# Shaping a helical minibinder against a GreA/GreB family elongation factor

We begin with a minibinder of 80 residues in three helices, and as it stands, the prediction cannot settle on where it sits against its target. That target is a GreA/GreB family elongation factor from Verrucomicrobiaceae. None of these binders has been made or assayed, so every structure and every effect on binding is computed.

Here is the target: MNSPLLSEADLARLESIHDLTSPPPQPSHEQRLALAGYLAFAAATDDPSSLDLRVGFGDEVILLSPSDATDDFRLRIVMPHEADPAEGRISVLAPVSLAVLGHEKGRVVSWQANGAMRQMRIAEVRKQREASLAPLSS

And here is the starting binder: SNAEEAIERLEEKLARLEEEKGGKISKEELEELYEAYVEAFKELLEAKEEEGELSEEEVDKLTDRFLKLRKRIMKYLKKQ

Folding the sequences together gives this model.
């Protein structure tokens, strides 16, 4: 199955955004629908070993073009209020973020950008250490 | 719409199970409900994309209903 797999904490983060209980900026109608579609099909686990190769909040992700290995895109998926694109921190509400969140290293993903479909491979996932992430404020 | 009728039927089915069984709905019944929920939500996505007859407000309200139903189903599954 191609379903994304999340930690319970990441699932709770997404639910807080959809339920409008997280800090602004709040999602647009289209962003809420995209998030709801993601949530309808996503699975969750409390087993951290199942997530070793999967993109989660806070992880460093490297995307590479399938046709040009020198064309890369580095990001870290964060809550909307934490976004700072100049630092590579991309809101989970961005199309690229939903395209990669919960998916495994090696997967080719696609998203819409500037009226065109982009396609890249998840080339690396560097997991955020649990000790350096406070376990919670989600 | 087909999606609105589907969510109504699922909401009614869960309410009936809650009334008849209290909080003791079987795992099999909950999994069946969840599968039907997934298929019904696919119908909402198709209606938005293909027909364009639902307003943004109607889509948003139906989406809220679907996700609230998902949370109710998952609450029971976690009690297993």
């Amino acid at each position: 199955m191609n379903s994304p797999l999340l930690s319970e904490a990441d699932l709770a983060r997404l639910e807080s955004i959809h339920d409008l209980t997280s800090p602004p900026p709040q999602p647009s109608h289209e962003q809420r629908l995209a998030l709801a579609g993601y949530l309808a099909f996503a699975a969750a686990t409390d087993d951290p070993s199942s997530l070793d190769l999967r993109v989660g909040f806070g992880d460093e992700v490297i995307l590479l073009s399938p046709s040009d290995a020198t064309d890369d895109f580095r990001l870290r998926i964060v809550m909307p209020h934490e976004a700072d694109p100049a630092e590579g921190r991309i809101s989970v509400l961005a199309p690229v973020s939903l395209a990669v969140l919960g998916h495994e290293k090696g997967r080719v993903v696609s998203w819409q950008a500037n009226g065109a479909m982009r396609q890249m491979r998840i080339a690396e996932v560097r997991k955020q250490r649990e000790a350096s992430l406070a376990p919670l404020s989600s | 719409s087909n999606a609105e009728e589907a969510i109504e039927r699922l909401e009614e089915k869960l309410a009936r199970l809650e009334e008849e069984k209290g909080g003791k709905i079987s795992k099999e019944e909950l999994e069946e409900l969840y599968e039907a929920y997934v298929e019904a939500f696919k119908e909402l996505l198709e209606a938005k994309e293909e027909e364009g007859e639902l307003s943004e407000e109607e889509v948003d309200k139906l989406t809220d209903r679907f996700l609230k139903l998902r949370k109710r189903i998952m609450k029971y599954l976690k009690k297993q």

Each step makes a change or two to the best design so far, which we will call the baseline, and is judged against it.

## Along the binder's second and third helices

Our first step is K13→R/F41→K, in the binder's first and second helices, and it gives a predicted loss. Neither design has a dependable placement, so contacts cannot tell us why. Chemically, the first change keeps a positive charge, while the second trades an aromatic ring for a charged chain, a much bigger departure. We keep neither.

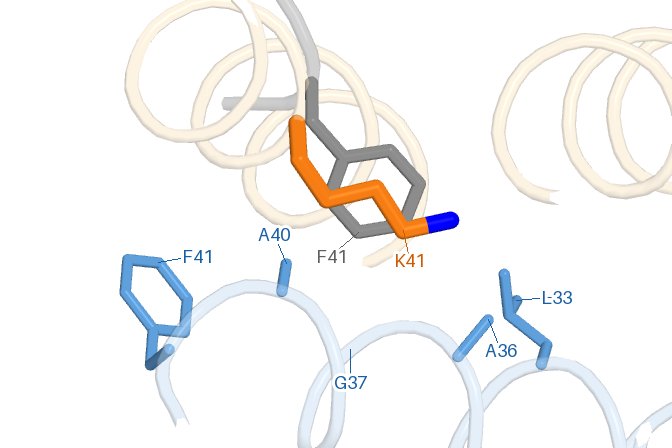
The binder change F41→K, with the old side chain in gray, the new one in orange, and target residues L33, A36, G37, A40 and F41 in blue. Throughout, dashed lines are the polar contacts of just the one model drawn; the text follows the consensus of the predictions, so the two can differ.

Next comes Y37→D/K71→A, which is predicted to impair binding. The second helix swaps a large ring for a short acid, and the third gives up a lysine, making the binder more negative. Its position stays uncertain, and we cannot divide the blame.

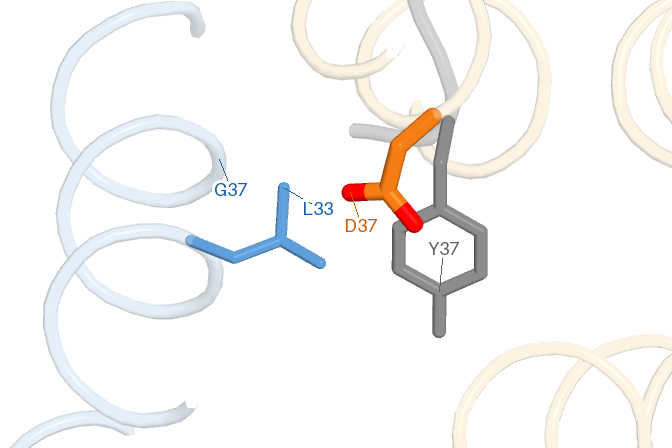
Y37→D near target L33 and G37, with the old binder laid onto the new pose.

Now take F41→W alone: predicted binding is about the same. The side chain stays aromatic and grows larger, but the binder is still not placed with any confidence. The starting design remains our baseline.

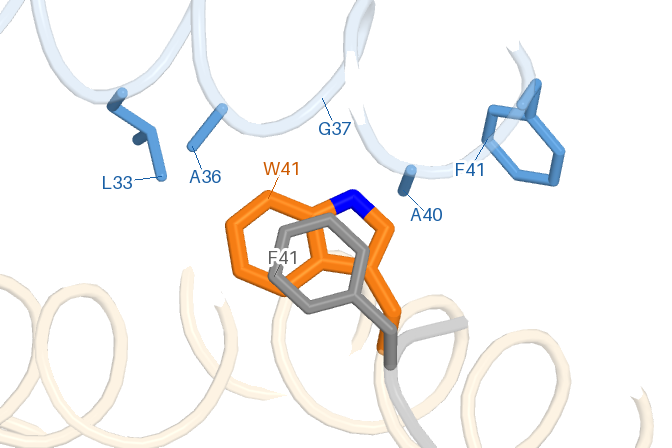
The binder's F41→W beside target L33, A36, G37, A40 and F41.

With Y34→N/D64→A, we see no real difference in predicted binding. A small amide replaces a ring on the second helix, and an acid disappears from the third. There are no reliable contacts to compare, and both changes are set aside.

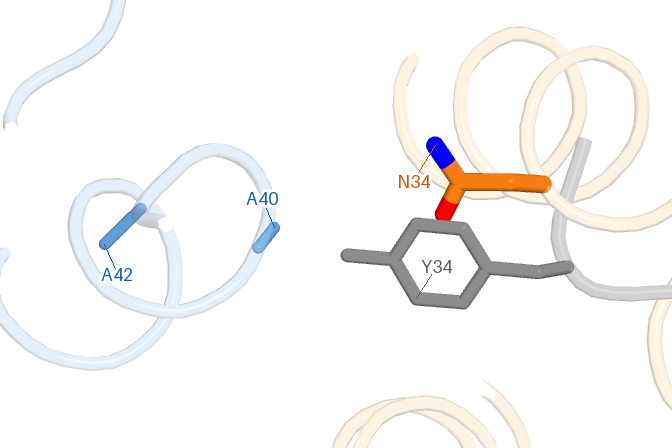
Y34→N, shown with target A40 and A42.

D60→Q/K78→N, both on the third helix, brings a predicted loss. Each change turns a charged side chain into a neutral amide, which can form hydrogen bonds but no salt bridge. Perhaps one of those charges matters, though without a settled complex that is only a guess.

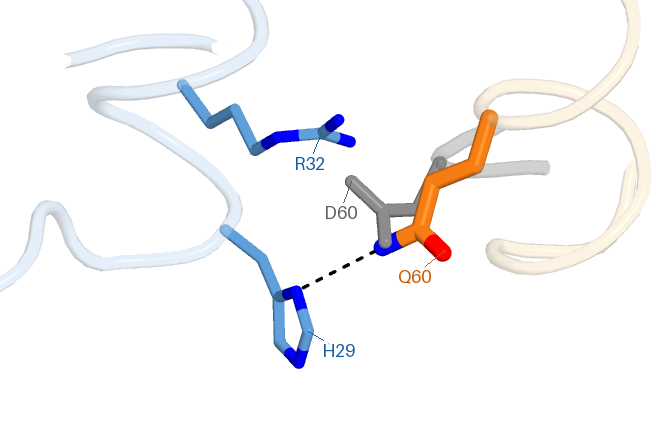
D60→Q, shown with target H29 and R32.

The pair Y34→F/R70→I is predicted to impair binding. Both changes make the binder more hydrophobic, removing a hydroxyl from the second helix and a positive charge from the third. The placement is unresolved before and after, so we have no structural explanation, and we stay with the starting design.

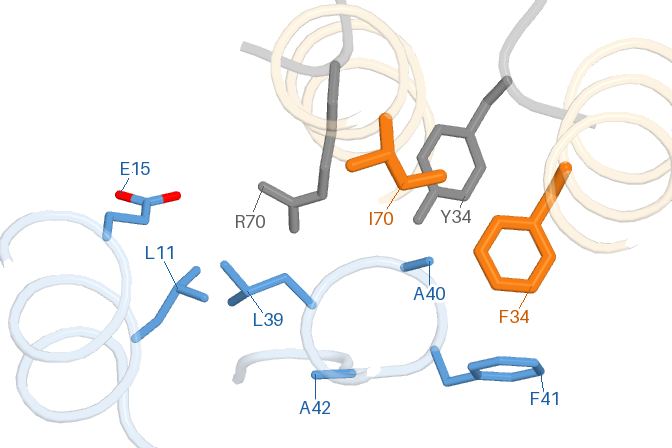
R70→I and Y34→F with target L11, E15, L39, A40, F41 and A42.

Then we try Y34→K by itself, and it is predicted to improve binding. For the first time, the binder takes up a definite position on the target. Yet its new K34 only grazes target A42, in a loop, which hardly explains the gain. The tyrosine may have been awkward at this edge, or a flexible, positive side chain may suit it. Asparagine brought no gain here, although it came with another change, so simply removing the ring may not be enough. K34 goes into the baseline.

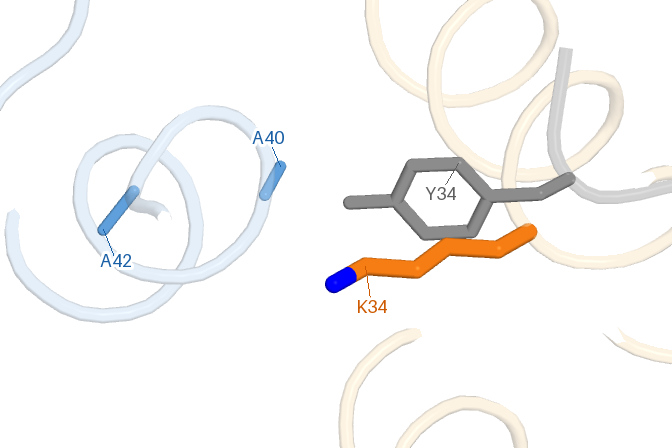
Y34→K next to target A40 and A42.

## The target's hydrophobic patch and its charged flanks

On the binder's second helix, V38→W produces a predicted loss. In the baseline, this valine rests against the ring of target F41. With tryptophan there, the binder no longer has a clear placement. Both side chains are hydrophobic, so the likely trouble is size: the double ring may need more room than the interface offers. The valine stays.

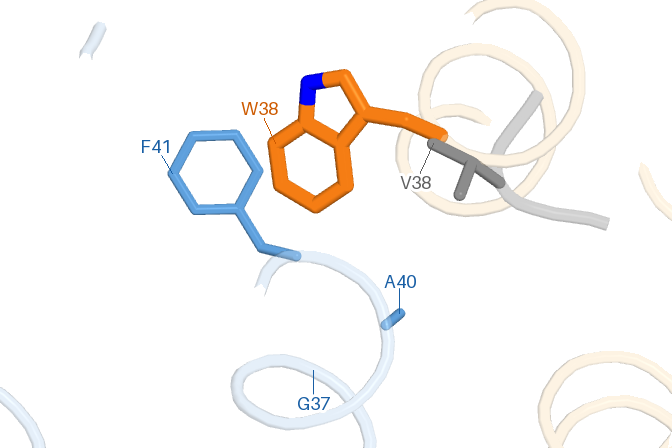
V38→W facing target G37, A40 and F41.

Over on the third helix, D64→E/R70→Q comes out as a large predicted loss. Before the changes, binder D64 forms a salt bridge with target R32, while binder R70 forms one with target E15 and lies against target L39. Afterward, the arrangement of the complex is uncertain. Glutamate keeps the charge at 64, whereas glutamine removes it at 70, so we might suspect the latter, but this step does not separate them.

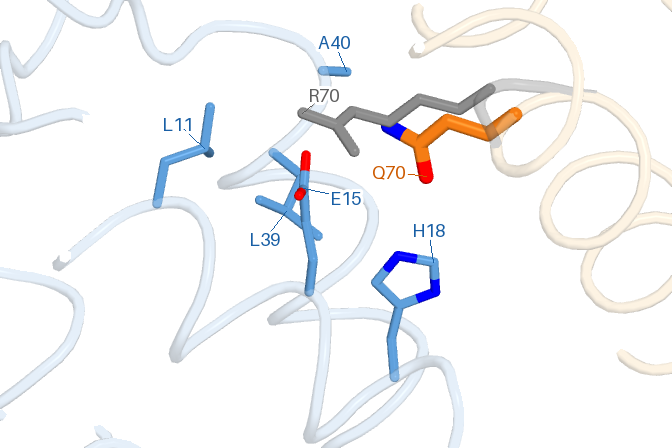
R70→Q with target L11, E15, H18, L39 and A40, the variant laid onto the earlier design's pose.

D60→N/R70→F is predicted to impair binding severely. In the baseline, binder D60 sits against target H29 and hydrogen-bonds to it. Asparagine is similar in shape and could in principle still do that. Phenylalanine at 70 could offer target L39 a hydrophobic surface, but it has no charge to pair with target E15. The variant loses its defined position, and either change may contribute.

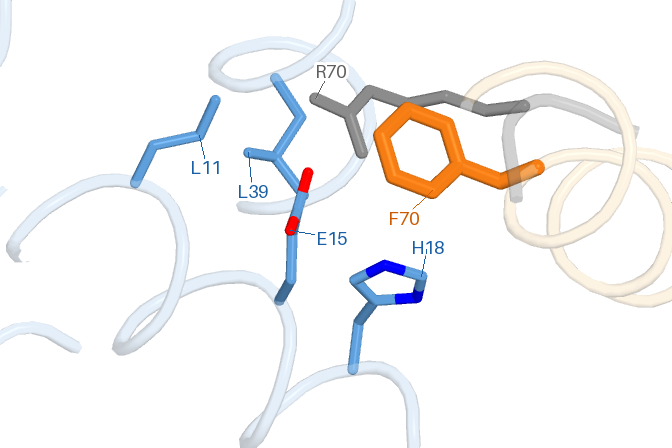
R70→F with target L11, E15, H18 and L39, the variant superimposed on the earlier design's pose.

For N2→K/F41→K, the result is a large predicted loss. Binder N2, in the first helix, has no consistent contact with the target. Binder F41, by contrast, lies across target A36, G37 and A40, small residues that leave a shallow nonpolar surface well suited to a flat ring. The variant cannot be placed reliably. Putting a charge on that surface is the more plausible cause, though we never see F41→K alone. The baseline still carries only Y34→K.

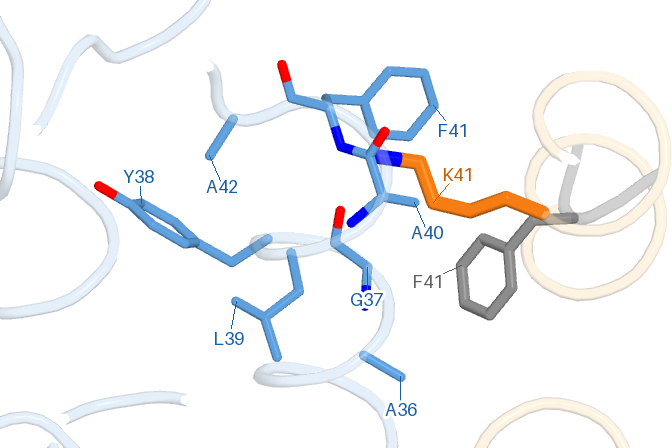
The binder's F41→K against target residues A36 through A42, the variant laid onto the earlier design's pose.

Now consider V38→I/K78→R, which yields a predicted gain. The partners stay the same: binder I38 rests on target F41 as the valine did, and binder R78, near the end of the third helix, keeps the lysine's salt bridge to target E15. Isoleucine adds just one carbon, so it may fill the space better without the bulk of tryptophan. Arginine offers a broader charged group for pairing with an acid. Either could account for the gain, and both are carried forward.

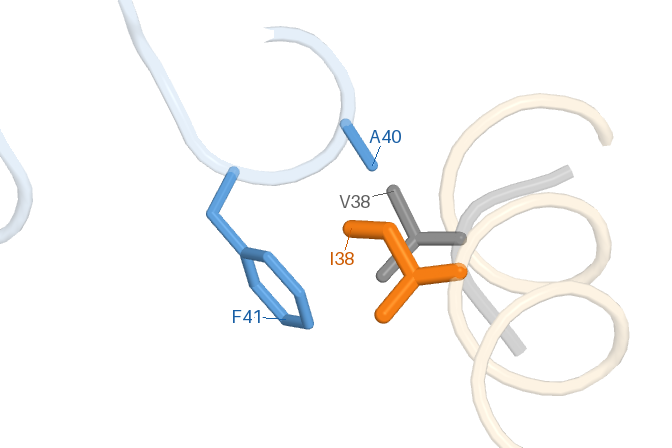
V38→I beside target A40 and F41.

The step K42→M/D64→Y is predicted to improve binding. On the second helix, M42 leans on target F41 just as the lysine did, offering a similarly long, flexible chain without the charge. On the third, Y64 gives up the salt bridge to target R32 and finds no lasting partner.

Contacts shift elsewhere too. Binder I38 now reaches target A40, which binder F41 lets go, and binder T63 and L67 both settle against target R32. Better nonpolar packing may outweigh the lost salt bridge, but we cannot credit either change alone. Both join the baseline.

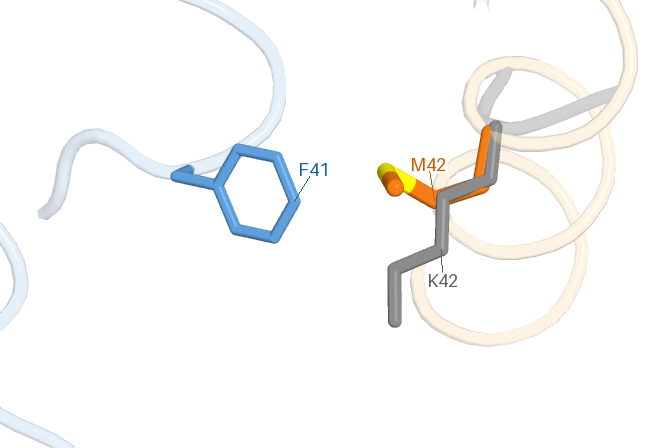
K42→M alongside target F41.

## Around the rim of the interface

K68→E reverses a charge on the third helix, and the outcome is a predicted gain. The lysine has no regular partner on the target, whereas the glutamate hydrogen-bonds to target H18. A carboxylate is a good acceptor for a histidine's ring NH. Farther along the helix, binder R78 also picks up a salt bridge to target E8. The gain belongs to this one change, though it may work through either contact, and we keep E68.

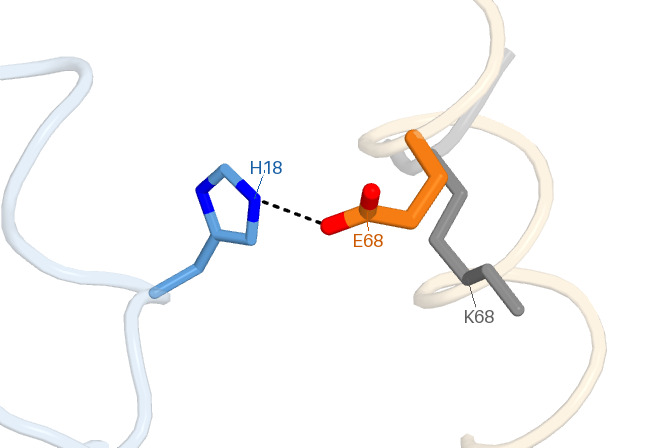
K68→E together with target H18.

E39→K reverses a charge on the second helix and leaves predicted binding essentially unchanged. Neither side chain engages the target in a sustained way, which probably explains the tolerance. The salt bridge from binder R78 to target E8 disappears at no evident cost, suggesting that it contributes little. The baseline keeps E39.

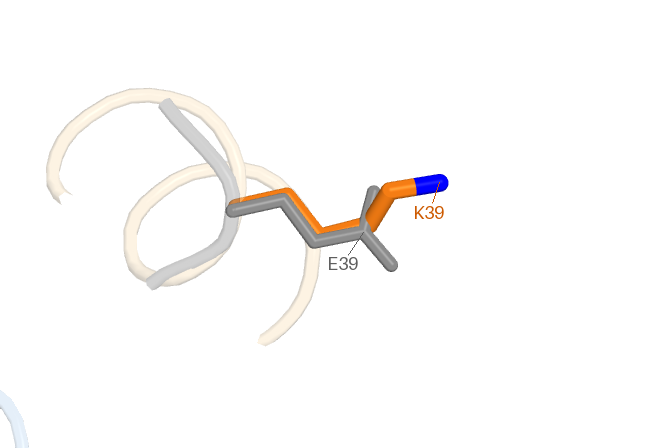
E39→K, with no target residue close enough to be drawn.

What about R70→N alone? It is predicted to impair binding sharply. In the baseline, this arginine lies against target E15 and L39, makes a salt bridge to E15, and hydrogen-bonds to the backbone of L39. Asparagine is short and neutral, and with it the binder has no dependable position. We can infer that the site needs reach and positive charge together. That fits the earlier losses involving isoleucine, glutamine and phenylalanine, and here no second change clouds the reading. R70 stays.

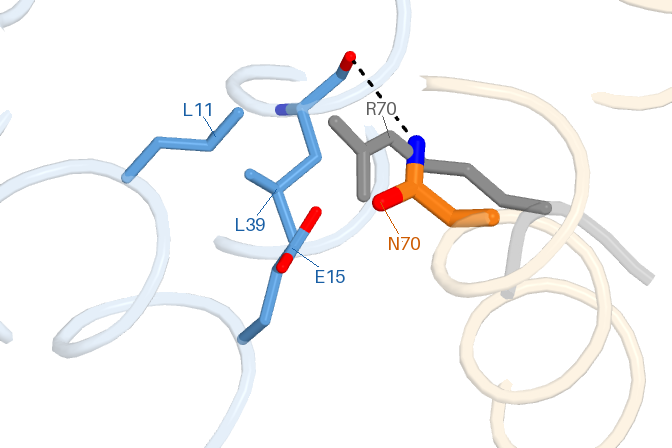
R70→N with target L11, E15 and L39, the variant superimposed on the earlier design's pose is not implied.

V59→T/R72→K, both on the third helix, makes little difference to predicted binding. Threonine has nearly the shape of valine and keeps its contact with target L33, so a hydroxyl seems tolerable there. At binder position 72, neither arginine nor lysine holds on to the target. We adopt neither change.

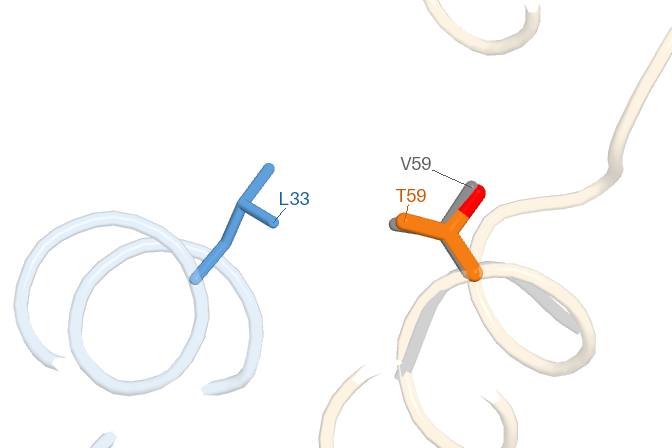
V59→T next to target L33.

## The interface as a whole

The best design overall carries Y34→K/V38→I/K42→M/D64→Y/K68→E/K78→R. It shows a large predicted gain over the start, and its second and third helices form a confidently modelled interface.

Here is its sequence: SNAEEAIERLEEKLARLEEEKGGKISKEELEELKEAYIEAFMELLEAKEEEGELSEEEVDKLTYRFLELRKRIMKYLRKQ

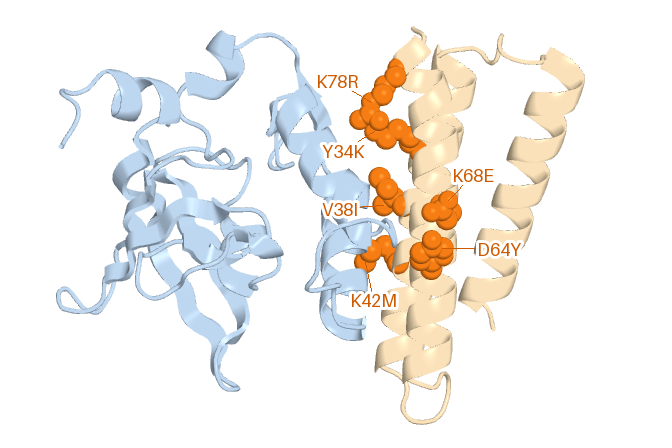
The whole final complex, with the target in pale blue, the binder in pale orange, and side chains that differ from the start as orange spheres.

So what does this target want? First, the predictions favor nonpolar cover for the helical face formed by target L33, A36, G37, A40 and F41. The binder's F41 ring lies over target L33, A36 and G37, and its Y37 meets target A40. Medium-sized hydrophobic side chains at binder positions 38 and 42, here isoleucine and methionine, meet target F41. Binder L45, V59 and T63 gather around target L33, while binder L67 touches target H18, R32 and A36.

Second, they favor matched polar partners around that patch. The clearest case is arginine at binder position 70, reaching target E15 and the backbone of L39. Glutamate at 68 suits target H18, aspartate at 60 pairs with target H29 and R32, and a positive side chain at 78 faces target E15. Binder K48 pairs with target E30, though no step probes it. At the edge, lysine is favored over tyrosine at binder position 34, for reasons the contacts leave open.

Finally, the predictions argue against replacing the binder's R70 or putting something as bulky as tryptophan at 38. With less certainty, because those changes come in pairs, they also disfavor a charge in place of the binder's rings at 37 and 41, and neutral amides at 60 and 78.